Researcher: The target is an inosine/xanthosine triphosphatase from Bacillaceae, with this sequence: MRPTLYVGSENPAKIASVKAVFGQEYVIKGVNAPSSVSSQPFSDRETKEGALNRANFLIHDQQAELAIGLEGGVMTIDDELFLCNWGALVSKDKHLFVASGARIPLPKSIARMVQEGKELGDAMDSWLNERDVRKGQGAVGIFTAGNVNRAEMFIHINKLLFGQYKRFLKD

The starting minibinder is: SLEEALKFYELAYELMKRLKREAEKEVKKKGGDYEVKGYLVYDEDENGNLYATIFIVVKKKEKQ

In silico complex, binder last:
């Protein structure tokens, strides 16, 4: 019987990414968990904190034995906005593992909307409606012309988390 | 497969959003004293069957 791994999200791409990496060894259960930070994080620190808060909520409020939080946000490098993603894996025994994902700059029109107060998802929706494009790939899929999708970005983060956890278990 | 699982999760999420919107329309007909929240829980069993549970909660607005 495979142990249950909680994922603090209702987002399909995030759940799928955890299943892709952990699903052979874990039963995946996805349930919303609050980030307790801004709905649109604007730094590595805030985004990482959101991921941690989601995972910790599952441990405490859902009595999870092992939990993952995934958080997306943006960050600034040289006055440019970049995608910023973080993941956290937390055990009931308070062991903690974190990882971040790759960076990619936002297109300038989308960055402007986000800086003016739109959440990234809303900015993407406005941008897509103007161009008559229908994609379920998330922001990174659109920024890379479909070469990389949002699930792949979180898959890499989850591989880093699982690798750290497996190494810890061997110790 | 992962592609099939992702399609299922996306379908469940869109269905939850649609049900929430329909409930909001009904609540609006009654003067807007209520709000609607939608929740989704993803689960699976030992045989690999995927489950999605949709909750639609109608809550009375608090007067402050």
């Amino acid at each position: 019987m495979r142990p249950t791994l909680y994922v603090g999200s209702e987002n399909p791409a995030k759940i799928a990414s955890v299943k892709a990496v952990f699903g052979q060894e874990y039963v995946i259960k996805g349930v919303n968990a609050p980030s307790s930070v801004s709905s649109q994080p604007f730094s590595d620190r805030e985004t990482k904190e959101g991921a941690l808060n989601r995972a910790n909520f599952l441990i405490h409020d859902q009595q999870a034995e092992l939990a993952i939080g995934l958080e997306g946000g943006v960050m600034t490098i040289d006055d440019e906005l970049f995608l910023c993603n973080w993941g956290a894996l937390v055990s009931k025994d308070k062991h903690l593992f974190v990882a971040s994902g790759a960076r990619i700059p936002l297109p300038k029109s989308i960055a402007r909307m986000v800086q003016e107060g739109k959440e990234l998802g809303d900015a993407m929706d406005s941008w897509l409606n103007e161009r008559d494009v229908r994609k379920g790939q998330g922001a990174v899929g659109i920024f890379t012309a479909g070469n990389v999708n949002r699930a792949e970005m979180f898959i890499h983060i989850n591989k880093l988390l699982f690798g750290q956890y497996k190494r810890f278990l061997k110790d | 497969s992962l592609e099939e699982a992702l399609k299922f999760y996306e379908l469940a999420y869109e269905l939850m959003k649609r049900l929430k919107r329909e409930a909001e329309k009904e609540v609006k007909k009654k003067g807007g004293d209520y709000e609607v929240k939608g929740y989704l829980v993803y689960d699976e069993d030992e045989n690999g069957n995927l489950y999605a549970t949709i909750f639609i909660v109608v809550k009375k607005k608090e007067k402050q």

Modeller: None of these binders has been made or tested, so every structure and binding effect is a prediction.

Researcher: In the first round, where does A5->Y + L40->Y + E44->L stand against the starting design, our baseline?

Modeller: Far behind in predicted binding. In the baseline, binder A5, on the first helix, rests against target K19. On the first strand, L40 makes a backbone hydrogen bond to target E10, and E44 forms salt bridges with target R2 and K19. Leucine cannot keep those bridges, but the variant has no reliable pose and any of the edits could be responsible.

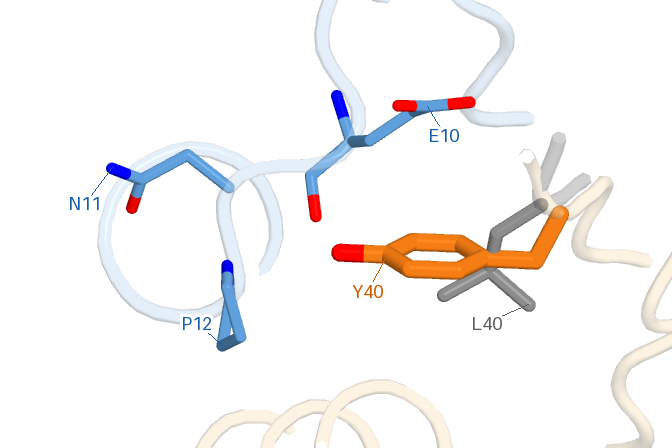
L40->Y is overlaid on the baseline pose, with the old side chain gray, the new one orange, and target E10, N11 and P12 blue. These views use one predicted model apiece and draw its polar contacts as dashes; the text goes by what most predictions agree on, which may be fewer bonds.

Researcher: Does L6->K + E46->I tend to improve or spoil binding?

Modeller: It is predicted to spoil it badly. The binder's helical L6 lies against target P12 and A16, while E46, in a loop, touches target M1. Putting a charge against nonpolar proline and alanine is a plausible cost, though the edits are not separated and the new contacts are uncertain.

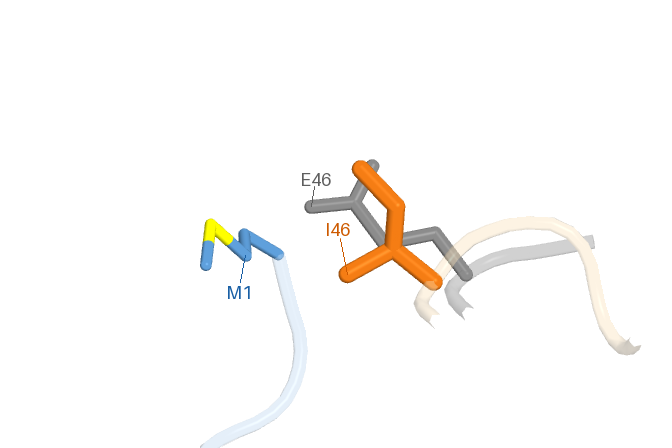
E46->I is shown on the baseline pose beside target M1.

Researcher: Is binding lost with Y9->E + Y13->W + E44->L?

Modeller: Yes, predicted binding declines steeply, leaving no dependable pose. Binder Y9 covers target P12, I15 and A16, and Y13, a helical turn along, meets target E10 and P12. Glutamate would bring charge to a nonpolar patch, tryptophan adds bulk, and leucine again removes the salt bridges. All may contribute.

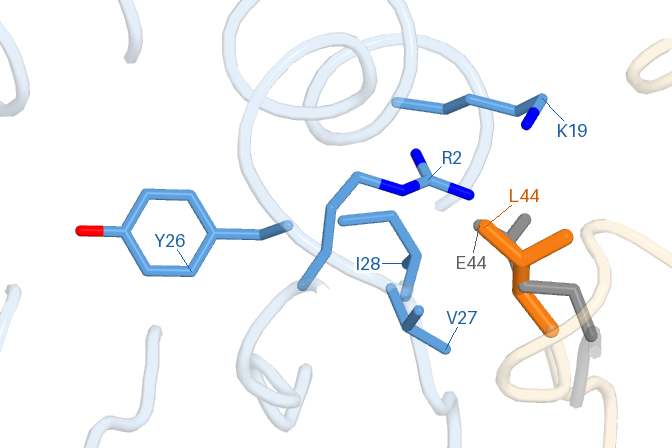
E44->L is placed on the baseline pose among target R2, K19, V27 and I28.

Researcher: What does Y13->N + L40->D do to binding?

Modeller: It greatly weakens modelled binding. Both original binder residues lean on target E10. The variant cannot be placed reliably, but asparagine offers less surface than tyrosine, and aspartate could repel that glutamate.

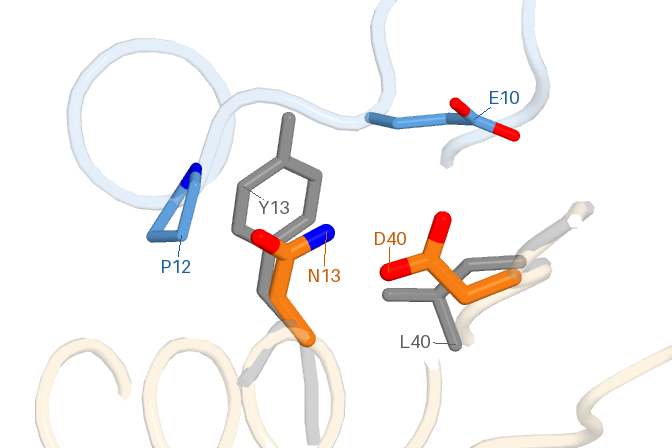
L40->D + Y13->N is overlaid on the baseline pose near target E10 and P12.

Researcher: Where does Y9->W + E10->L + Y42->W stand?

Modeller: Far behind the baseline, with no convincing predicted pose. The binder's own E10, next to Y9, touches target P12. Binder Y42, on the strand, contacts target E10, I15 and G30, hydrogen bonds to the backbone of target E10, and pairs backbones with G30. Tryptophan lacks tyrosine's hydroxyl and may be too bulky at either site, though neither is tried alone.

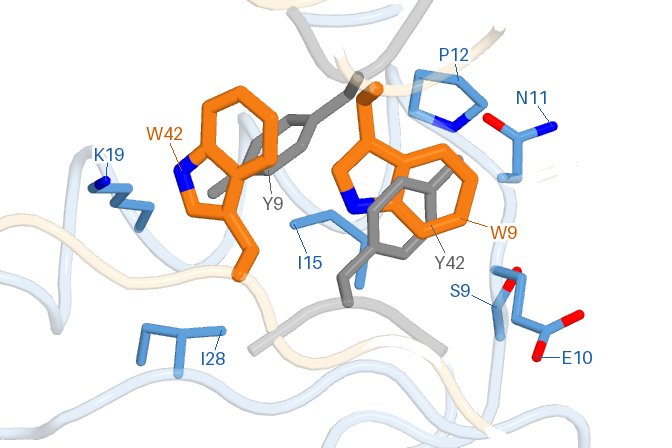
Y42->W + Y9->W is shown with target E10, P12, I15, K19 and I28.

Researcher: Does Y9->V alone improve or spoil binding?

Modeller: It spoils predicted binding severely. This isolates the binder ring that spans target P12, I15 and A16. Valine is nonpolar, yet gives no trustworthy pose, suggesting that hydrophobicity is insufficient without tyrosine's reach and shape. Valine is also less suited to a helix.

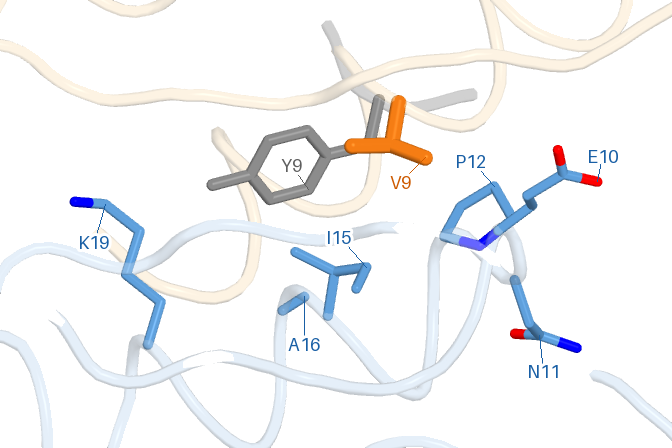
Y9->V is laid onto the baseline pose by target P12, I15 and A16.

Researcher: Is binding lost with Y42->T + E44->V?

Modeller: Yes, computed binding falls sharply. Threonine is probably too short to reach the backbone of target E10 as tyrosine does, and valine cannot pair with target R2 or K19. Both newcomers generally suit strands, so missing side-chain interactions seem the likelier cause, although there is no firm pose to check.

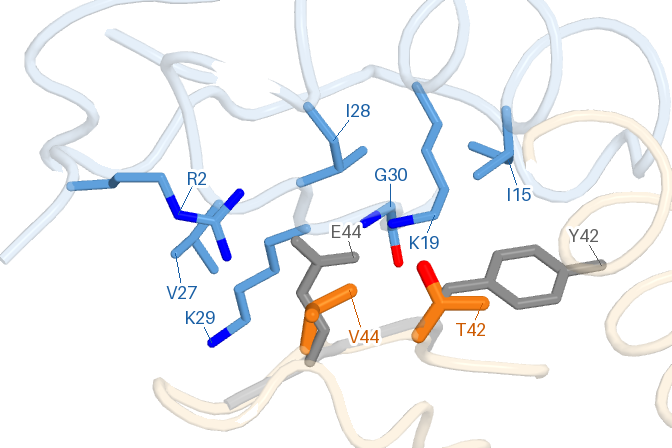
Y42->T + E44->V appears on the baseline pose with target R2, I15, K19 and V27 through G30.

Researcher: What does Y39->H + L40->V + E44->S do?

Modeller: It weakens predicted binding, though less drastically. On the binder strand, H39 gains a hydrogen bond to target E10, which tyrosine only grazes. V40 keeps the backbone bond to that glutamate but loses the packing. S44 hydrogen bonds to the backbone of target I28, without the salt bridges or the packing against V27 and I28. The losses apparently outweigh the gains.

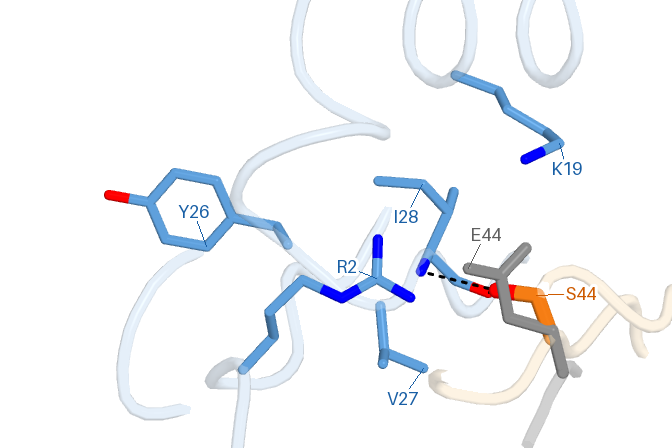
E44->S is shown with target R2, K19, V27 and I28.

Researcher: How does Y9->H + E10->W + L40->F compare with the baseline?

Modeller: It is predicted to fall far behind. Histidine is smaller and more polar than the tyrosine covering the target's nonpolar patch, while the other edits put large rings beside target P12 and E10. Poor coverage or crowding could explain it, but the variant's placement is unresolved.

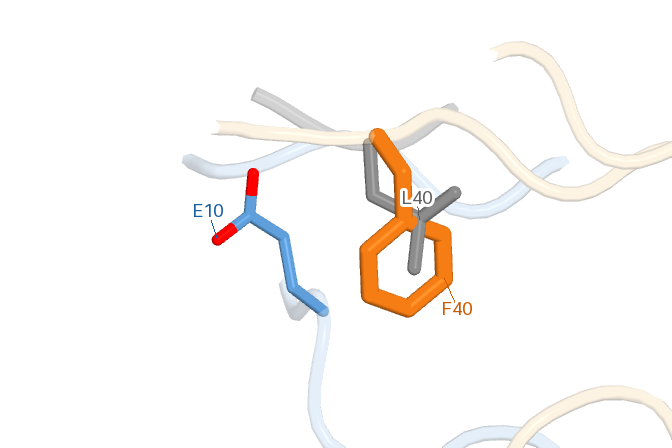
L40->F is overlaid on the baseline pose next to target E10.

Researcher: Does D43->Y + E44->I tend to help or harm binding?

Modeller: It is expected to harm it greatly, and no clear pose emerges. Binder D43 lies against target K29, and E44 pairs with target R2 and K19. Removing both acids probably leaves this end of the strand poorly matched to a positively charged surface.

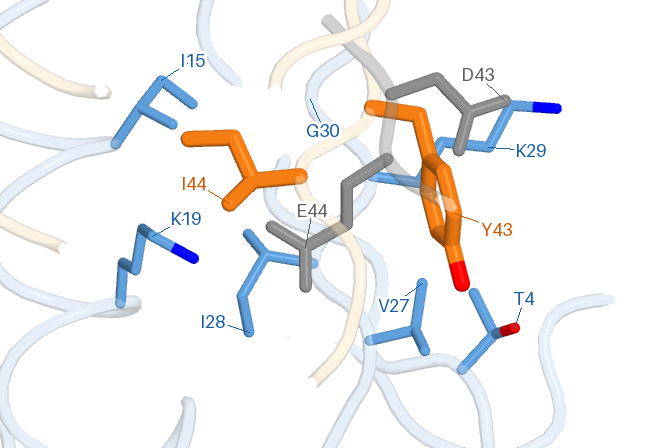
E44->I + D43->Y is set on the baseline pose near target K19, V27, I28 and K29.

Researcher: Is binding lost with Y42->L alone?

Modeller: Yes, predicted binding drops a long way, with no reliable placement. Leucine could in principle keep the backbone pairing with target G30, but it has no hydroxyl for the backbone of target E10 and no flat ring to lay against I15. The side chain appears important, whether through ring, hydroxyl or both.

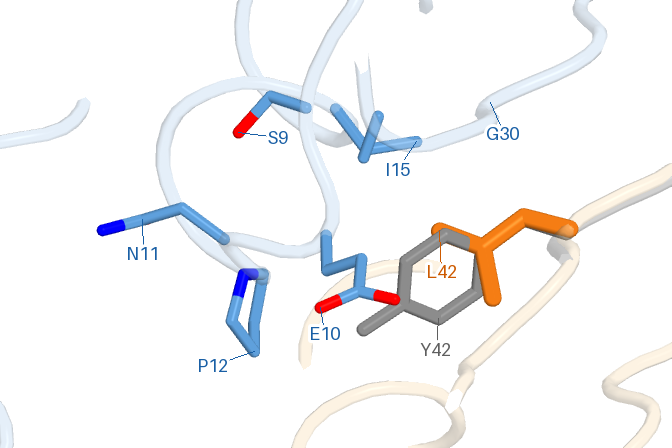
Y42->L is shown on the baseline pose with target E10, I15 and G30.

Researcher: What does D43->L do to binding?

Modeller: Nothing notable; modelled binding holds steady, and the starting design remains the baseline. Leucine rests on target K29 as aspartate does. Binder V41 also picks up K29, while binder E44 loses its packing against target I28. Position 43 seems able to do without a charge.

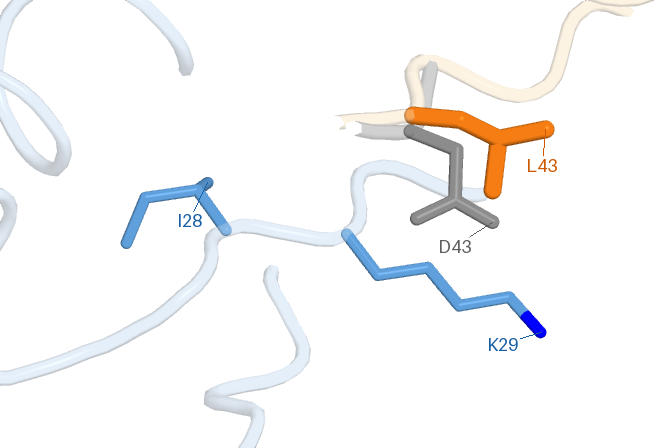
D43->L is shown beside target I28 and K29.

Researcher: Where does Y39->R stand?

Modeller: Ahead in predicted binding, so R39 joins the baseline. The binder's tyrosine only brushes target E10, and arginine only brushes E10 and N32. A positive charge near that acidic loop residue may help, but these faint contacts do not explain the gain.

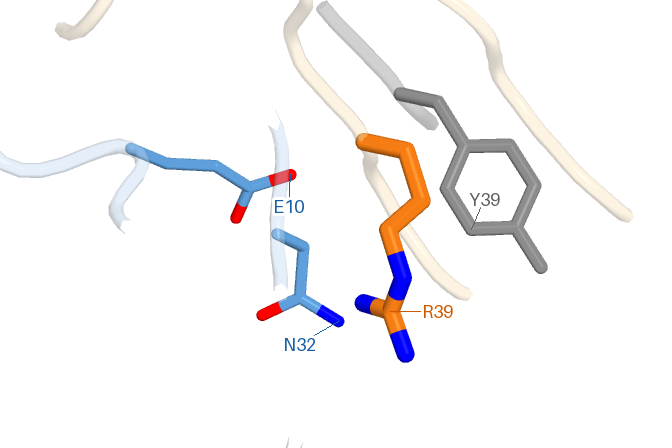
Y39->R is shown with target E10 and N32.

Researcher: Does adding G38->R + Y42->R + E46->W improve or spoil binding?

Modeller: It spoils it heavily in the prediction, and the pose becomes uncertain. Binder G38 scarcely reaches target E10, and E46 touches only target M1, whereas Y42 is closely engaged. Given the Y42->L result, losing that tyrosine is the leading suspect.

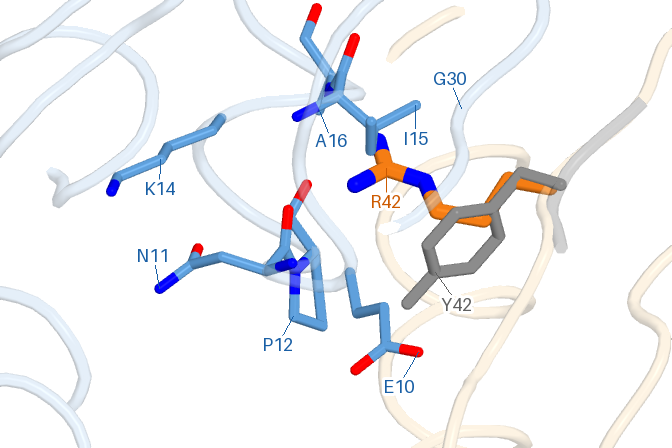
Y42->R is laid onto the baseline pose among target E10, P12, I15 and G30.

Researcher: Is binding lost with E14->Q + G38->R?

Modeller: No, predicted binding is preserved at about the same level, and neither edit is kept. Binder R38 gains a salt bridge to target E10, while Q14, on the helix, gives up a marginal contact with target K135. The effects may cancel, or the bridge may add little. R38 now looks less likely to explain the previous round.

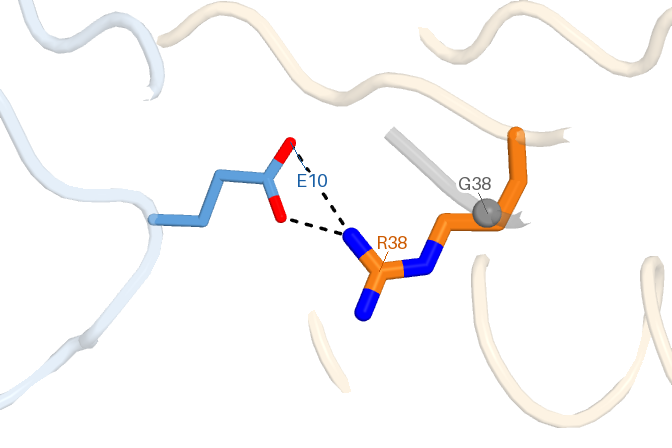
G38->R is shown next to target E10.

Researcher: What does Y13->V do?

Modeller: It weakens computed binding by a wide margin, leaving no credible pose. Binder Y13 reaches from the helix to target E10 and P12. As at position 9, a short, branched side chain probably cannot cover the same surface.

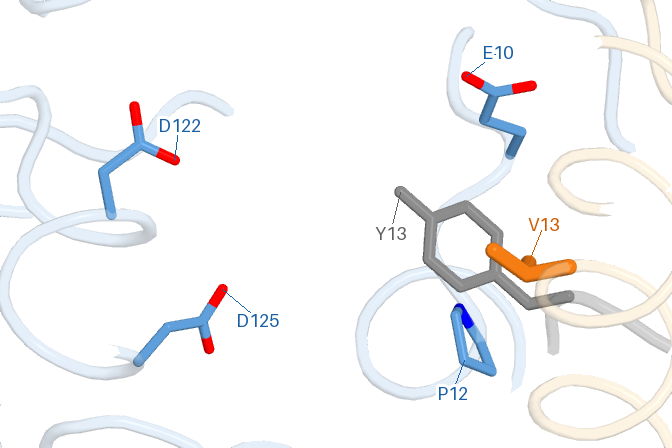
Y13->V is shown with target E10, P12, D122 and D125.

Researcher: Where does L40->I + D43->E stand against the baseline?

Modeller: Ahead in predicted binding, and both edits are carried forward. Binder I40 retains the backbone bond and packing with target E10. Binder E43, one carbon longer than aspartate, still lies against target K29 and now forms a salt bridge with it, although binder E44 loses its bridge to target R2. The extra reach is a plausible benefit, but isoleucine's preference for strands could also matter.

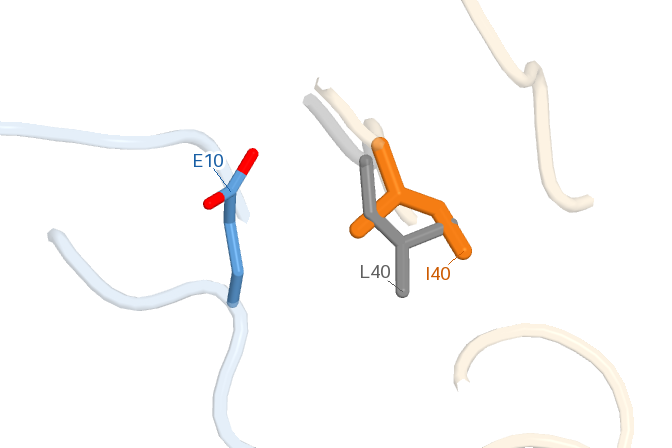
L40->I is shown against target E10.

Researcher: Does L2->F + A5->D + K25->R tend to improve or spoil binding?

Modeller: It is predicted to improve it, and all three helix edits enter the baseline. Binder L2 touches target A16 and A20; phenylalanine keeps A16 and trades A20 for A151 and I155, a nonpolar surface suited to its ring. Binder D5 adds a salt bridge to the existing contact with target K19. Neither residue at binder position 25 makes a lasting contact.

Elsewhere, binder L50 meets target K19, and binder E46 leaves target M1. Binder E44 regains its bridge to target R2 but loses the K19 bridge and I28 packing. F2 and D5 are the likely contributors, though their shares cannot be separated.

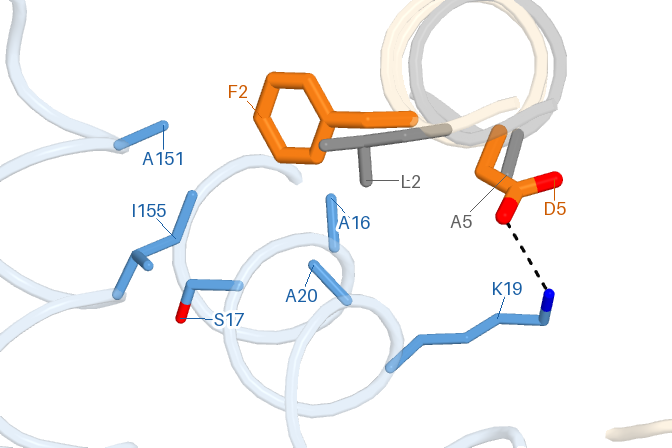
L2->F + A5->D is shown with target A16, K19, A20, A151 and I155.

Researcher: Which design is best overall?

Modeller: The one carrying L2->F + A5->D + K25->R + Y39->R + L40->I + D43->E. It is predicted to bind far better than the start, with a confidently modelled interface: SFEEDLKFYELAYELMKRLKREAEREVKKKGGDYEVKGRIVYEEDENGNLYATIFIVVKKKEKQ

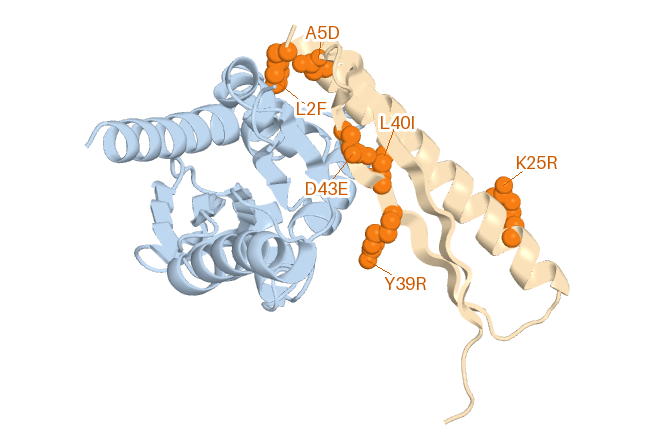
The whole final complex shows the target in pale blue and the binder in pale orange, with side chains that differ from the start as orange spheres.

Researcher: What does this target want from a binder?

Modeller: The predictions favor a helix covering the nonpolar patch at target P12, I15 and A16, beside a strand that hydrogen bonds to target E10 and G30. Binder Y9, Y13 and Y42 have the clearest support, since replacing each alone with a smaller aliphatic residue is very costly. Combined edits also suggest keeping leucine at binder position 6, phenylalanine at 2, and isoleucine or leucine at 40.

Around that core, they favor acids at binder positions 5, 43 and 44, facing target K19, K29 and R2 respectively, and arginine at 39, which rests on target N32 in the best design. Every variant lacking E44 fares worse, though always with other edits present.

They argue against shrinking the tyrosines and, more tentatively, against charges on the nonpolar patch or an acid or large ring at binder position 40. An added salt bridge does not guarantee better predicted binding, and the gains all come with the tyrosine core intact.